The target is a protein from Myxococcota that contains a PEP-utilising enzyme mobile domain, and the sequence used here may represent just one domain of it.

Target sequence: MSDTDKAPLARGQGASPGQATGKMVFSPDEVVRLAAEGESVIFVRIETDSEDMPALRVAAGIVTTRGGLTSDAAIVARSLGKPCIAGCSSLVVSYADETLSVRGGVTLKKHHVLSIDGSRGLIFAD

The site is largely helical. It includes target residues S50, E51, M53, P54 and R57, a second group made up of D72, I75, V76, S79 and L80, and the loop residue T70. The binder is an 80-residue miniprotein.

Starting design: SEPTFGEDLRDIATDVIMSSILIVLKYFRKIMPEEGDPAKALRRVFEHEGFKADMRKLLAKAAEAYRAALARYRERLRRQ

Predicted complex (target, then binder):
């Protein structure tokens, strides 16, 4: 995570501590594929469920736009030691477009690099 | 490098354990408000048809993952 004066893209609840940088990916299958290729991936969802478990296990970090510290994503992230930010309500996920948008701001396509700080609940776009 | 058979089994076990916990929580969250008693709610989770169906799907996926891991291991042995 950068210590520059850079403004965060968004803020949420710090559900699991640690820092991670990687390509933003929405599809659980793509997370698994890219991680198997050695890529660092930030798994971004509105919410997660048990079918997402392989993606949650291999992701470098996890971001959800809904839920909180007791959400499924948060529980799994803490158990597996994965940085996680939950409840990023200023972010909007479009699965159809594979985009992450900031309300009143920019739109980022999948594979854009994100850095997250799970301790502080901060998300940065590179 | 390719994962070892042991690493594959560890990953399968991790996924099963964590997914099982989430499936229990899914049905516990539905039942507990109506039931009121945590012990009875938990027993009702294990009896719930949706829980049973979700667990069957999970175990089927785990069995498929195990067969794939075993196939990869057997192939590595043939190459030696």
């Amino acid at each position: 995570m950068s210590d520059t004066d850079k403004a965060p893209l968004a803020r949420g609840q710090g559900a699991s501590p640690g820092q991670a940088t990687g390509k933003m990916v929405f599809s659980p299958d793509e997370v698994v594929r890219l991680a198997a290729e050695g890529e660092s991936v930030i798994f971004v969802r509105i919410e997660t469920d048990s079918e997402d478990m392989p993606a949650l296990r291999v992701a470098a970090g996890i971001v959800t736009t809904r839920g909180g510290l007791t959400s499924d994503a948060a529980i799994v992230a803490r158990s597996l030691g994965k940085p996680c930010i939950a409840g990023c309500s200023s972010l909007v996920v479009s699965y159809a477009d594979e985009t992450l948008s900031v309300r009143g701001g920019v739109t980022l396509k999948k594979h854009h690099v994100l850095s997250i700080d799970g301790s502080r609940g901060l998300i940065f776009a590179d | 490098s390719e994962p070892t058979f042991g690493e594959d089994l560890r990953d399968i076990a991790t996924d099963v354990i964590m997914s099982s916990i989430l499936i229990v929580l899914k049905y516990f969250r539905k039942i507990m408000p109506e039931e009121g008693d945590p012990a009875k709610a938990l027993r009702r989770v294990f009896e719930h048809e949706g829980f049973k169906a979700d667990m069957r799907k999970l175990l089927a996926k785990a069995a498929e993952a195990y067969r794939a891991a075993l196939a990869r291991y057997r192939e590595r042995l043939r190459r030696q």

Every structure and outcome described here is computed, and none has been measured. The starting design presents its first helix to the site, with D11, T14 and D15 near target R57, then M18, S19 and L22, and further along R29, which forms a salt bridge with target D72 and a hydrogen bond to the backbone of T70. Each candidate is made from the current lead, initially this design, and compared with it.

The first candidate, S19L, replaces a binder serine that hydrogen-bonds to the backbone of target S50. The predicted effect is strongly negative. The binder no longer has a reliable placement, probably because leucine is too bulky for a position so close to the target's main chain.

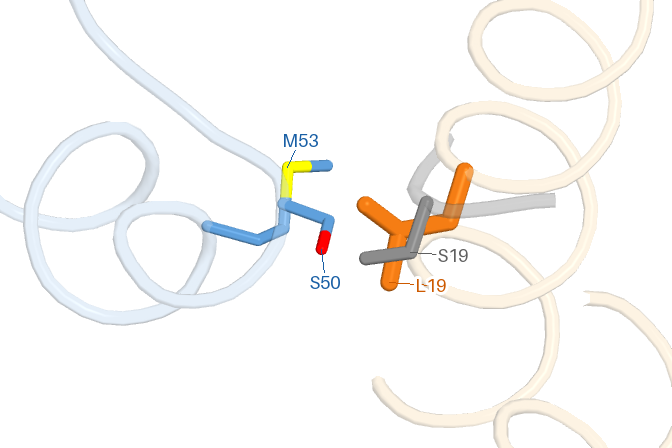
S19L near target S50 and M53, with the old side chain in gray, the new one in orange and target residues in blue. In every panel, a dashed line is a polar contact in that particular model; the text goes by what most predictions agree on, which may be fewer bonds.

Binder D15 lies against target M53, P54 and R57 and forms a salt bridge with the arginine. Shortening it with D15S gives a much poorer predicted binder. No dependable pose emerges. Serine stays polar but has no charge, which suggests that polarity alone is not enough here.

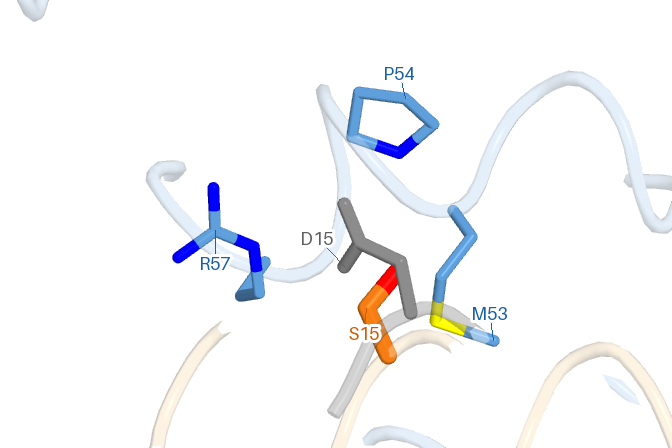
D15S with target M53, P54 and R57.

M18R alters a binder methionine that rests on target M53, V76 and S79. This substitution is predicted to be deleterious. The binder adopts a different pose, in which R18 makes no consistent contact with the target. A charged group is probably ill suited to this mostly nonpolar patch.

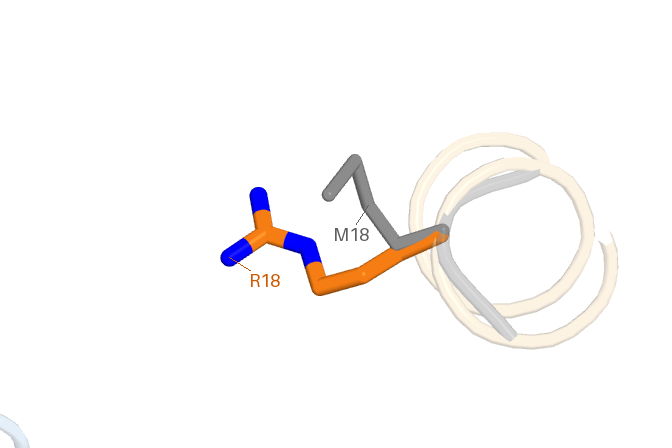
M18R, with the earlier binder superimposed on the candidate's pose and no target residue near enough to draw.

Binder D11 also touches target R57 and pairs with its charge. The candidate D11Q is expected to be a far weaker binder. Its position on the target is uncertain, plausibly because a neutral amide cannot replace the carboxylate in a salt bridge.

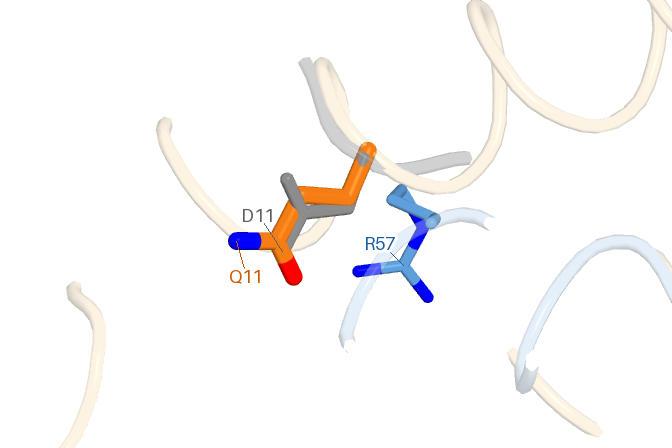
D11Q beside target R57.

M18F puts an aromatic ring in place of the methionine contacting target M53, V76 and S79. The change is computed to be favorable, and this candidate becomes the current lead. F18 keeps M53 and S79 and reaches L80 instead of V76, while binder L22 loses contact with M53. The rigid, hydrophobic ring probably fits this patch better than a flexible chain does.

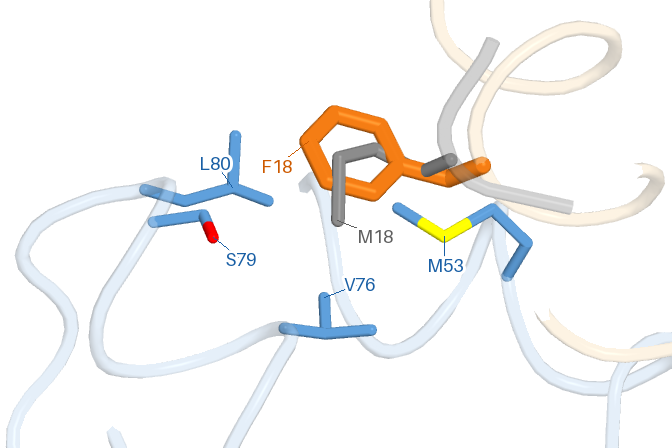
M18F among target M53, V76, S79 and L80.

F18W enlarges the ring that now sits on target M53, S79 and L80. The result is a poorer predicted binder, so phenylalanine stays. W18 touches M53, V76 and S79 but misses L80, suggesting that ring shape matters more than added nonpolar area.

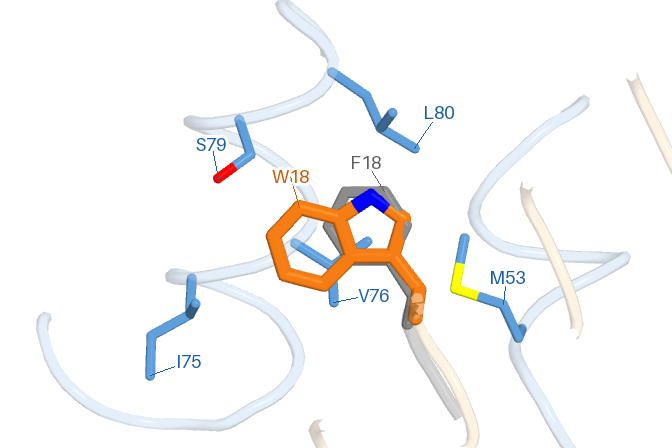
F18W with target M53, I75, V76, S79 and L80.

With D15W, a large aromatic residue replaces the aspartate that contacts target M53 and P54 and pairs with R57. It is predicted to be highly deleterious. The complex cannot be modelled with confidence. Tryptophan removes the negative charge and may also crowd its neighbors.

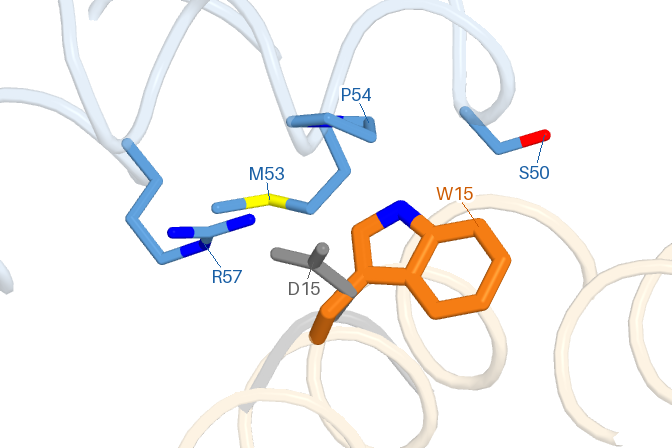
D15W overlaid on the earlier design's pose, with target S50, M53, P54 and R57.

In the current lead, binder L22 nestles against target S50, D72 and V76. L22F is computed to be very unfavorable. F22 keeps D72 and V76 but loses S50. Elsewhere, binder F18 parts from L80 and binder R29 loses its hydrogen bond to T70. Losses on both sides suggest that the larger ring disturbs the seating of the whole helix.

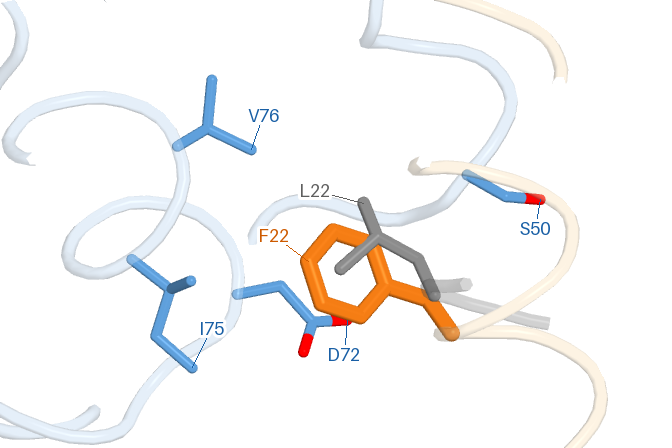
L22F with target S50, D72, I75 and V76.

F18K exchanges the ring lying on target M53, S79 and L80 for lysine. The predicted effect is sharply negative, and no convincing pose is found. As with arginine, the likely cost is a positive charge on a hydrophobic surface, not far from the target's own positive R57.

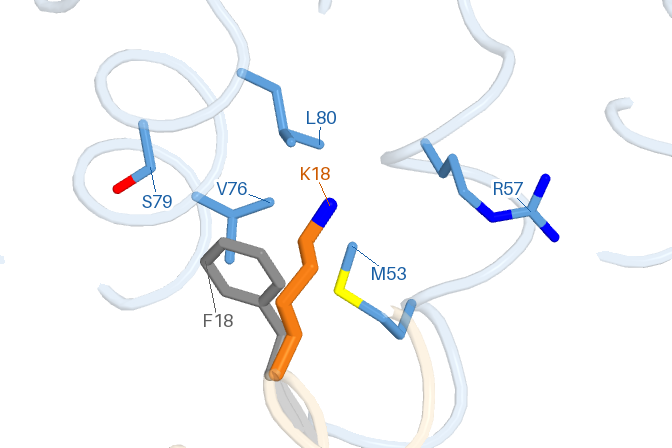
F18K overlaid on the earlier design's pose, with target M53, R57, V76, S79 and L80.

S19G removes the side chain of the serine that hydrogen-bonds to the backbone of target S50. It is predicted to be neutral, and the current lead is retained. G19 only grazes S50 and M53. The serine's hydrogen bond therefore seems to contribute little, and a very small residue is tolerated.

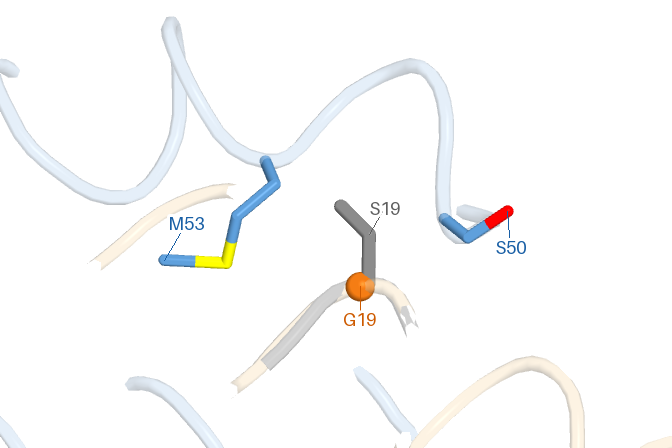
S19G near target S50 and M53.

Binder L25 sits at the edge of the interface, just brushing target I75. Replacing it through L25F yields what is expected to be a weaker binder. F25 engages I75 no better, and binder R29 loses its hydrogen bond to T70. The extra bulk may unsettle this end of the helix without adding useful contact.

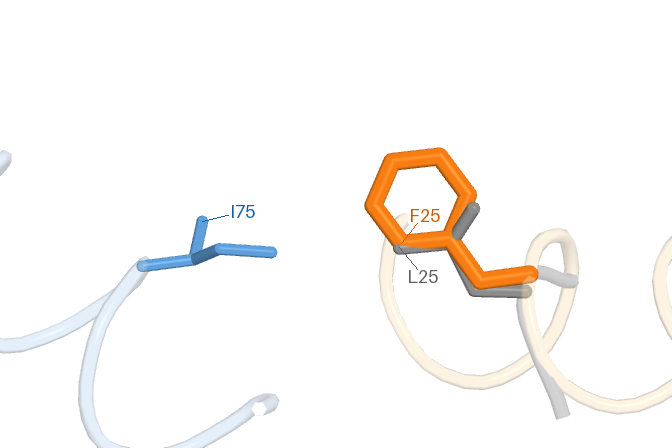
L25F beside target I75.

L25P changes the same leucine, with its light contact to target I75. This candidate is a far poorer predicted binder, with no trustworthy placement. Proline lacks the amide hydrogen needed for helical hydrogen bonding, so it probably distorts the helix that carries most of the interface.

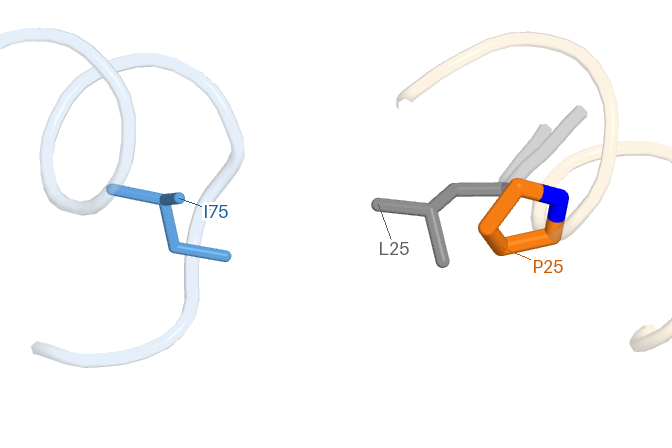
L25P beside target I75.

D15I offers target M53, P54 and R57 a branched hydrocarbon in place of the salt-bridging aspartate. The substitution is computed to be strongly unfavorable. The pose is again unresolved. Serine, tryptophan and isoleucine differ widely in size and polarity, so the charge they all lack is the simplest explanation.

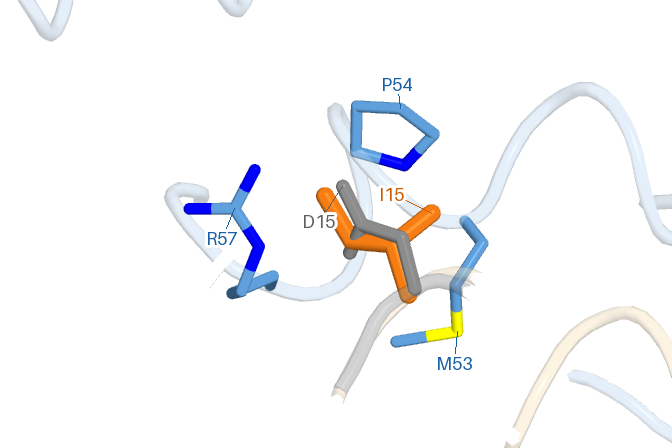
D15I overlaid on the earlier design's pose, with target M53, P54 and R57.

F18Y adds a hydroxyl to the ring that contacts target M53, S79 and L80. Predicted binding is essentially unchanged, and F18 is kept. Y18 preserves those contacts and adds a hydrogen bond to S79. That bond may only repay the cost of stripping water from the hydroxyl.

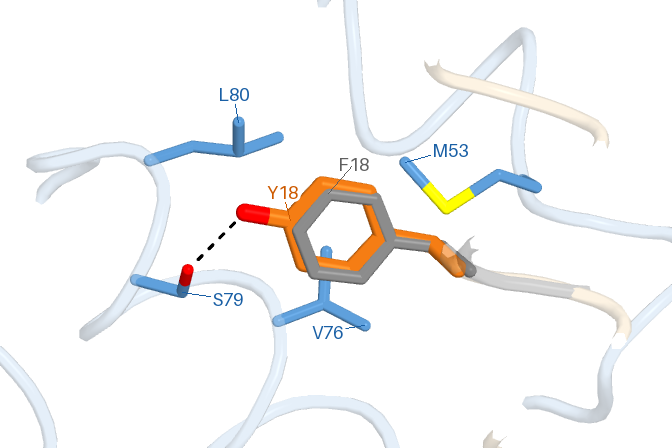
F18Y among target M53, V76, S79 and L80.

L22Q introduces a polar side chain of similar size where leucine meets target S50, D72 and V76. A much weaker binder is expected. The model finds no secure pose. Taken with L22F, this suggests that the position needs both the hydrophobicity and the shape of leucine.

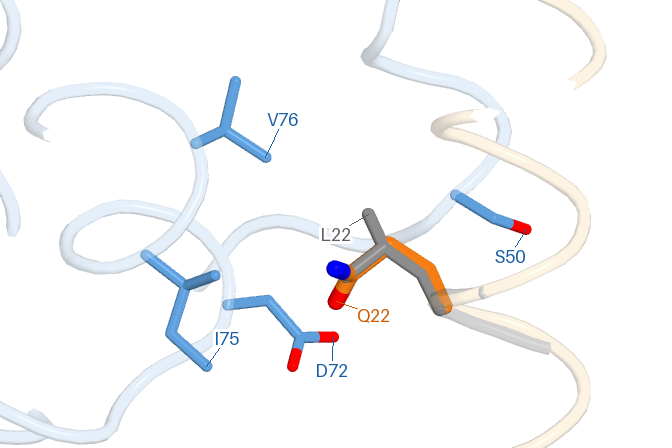
L22Q overlaid on the earlier design's pose, with target S50, D72, I75 and V76.

S19A removes just the hydroxyl from the serine bonded to the backbone of target S50. This is predicted to be beneficial, and the candidate becomes the current lead. A19 packs against S50 in place of the hydrogen bond. A methyl group probably fills a space that glycine leaves empty and leucine overfills, and alanine also favors helix formation.

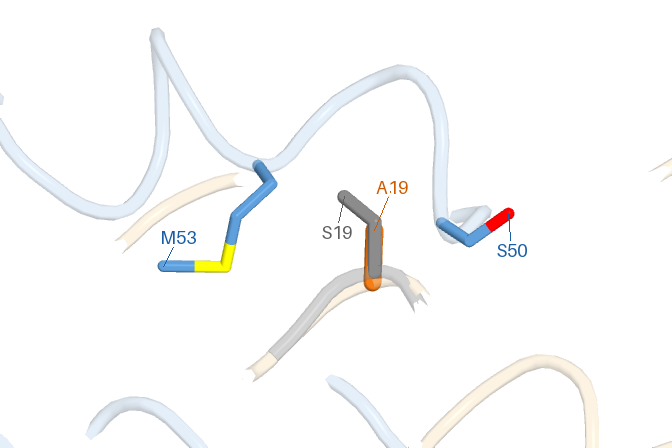
S19A near target S50 and M53.

On the binder's third helix, K57 (distinct from target R57) contacts target E51 and forms a salt bridge with it. The predicted effect of K57L is negative. L57 makes only a glancing contact with E51, and the lost charge pair is the likely cause.

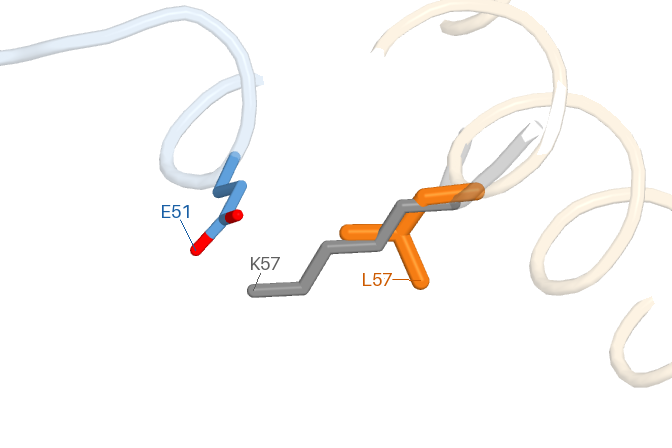
Binder substitution K57L beside target E51.

D11Q, now made in the current lead carrying M18F+S19A, again replaces an aspartate that touches and pairs with target R57. It is predicted to be strongly deleterious here too. This time a pose is obtained, with Q11 resting on R57 but forming no salt bridge. Contact without charge appears insufficient.

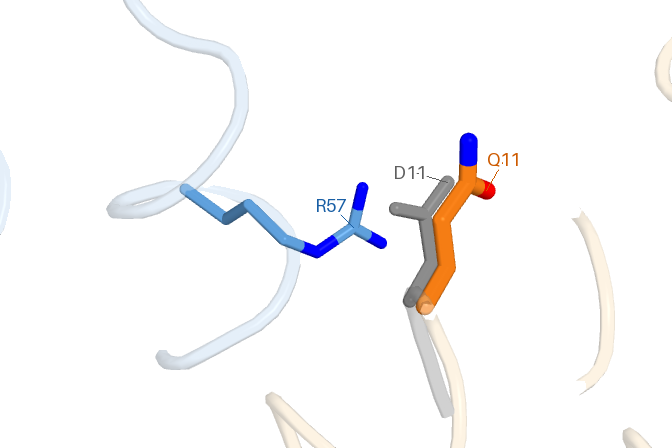
D11Q beside target R57 in the M18F+S19A design.

The best design overall carries M18F+S19A. It is a far better predicted binder than the starting design, and its interface is modelled with confidence.

Final design: SEPTFGEDLRDIATDVIFASILIVLKYFRKIMPEEGDPAKALRRVFEHEGFKADMRKLLAKAAEAYRAALARYRERLRRQ

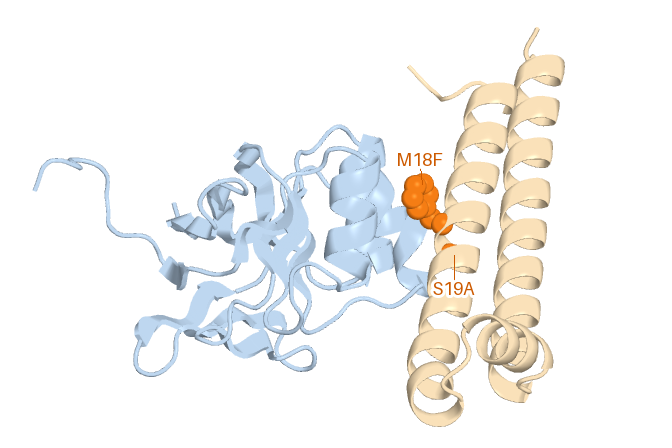
The final complex, with the target in pale blue, the binder in pale orange and the side chains that differ from the start as orange spheres.

Against this target, the predictions favor an intact helix with a well-fitted nonpolar middle and complementary charges at either end. Binder positions 11 and 15 should keep their aspartates facing target R57, since every uncharged replacement tried carries a large predicted penalty. Binder K57 is favored opposite target E51. Binder R29 pairs with target D72 and bonds to T70, while binder T14 and I23 lie against target R57 and S50 respectively, though none of these residues has been varied.

In the middle, the predictions favor phenylalanine or tyrosine at binder position 18, over target M53, S79 and L80. They favor alanine at 19, close against S50, and leucine at 22, against S50, D72 and V76. They argue against tryptophan or a positive charge at 18, bulk at 19, a larger ring or a polar amide at 22, and phenylalanine or proline at 25. At positions 18 and 19, a close fit appears to count for more than a hydrogen bond.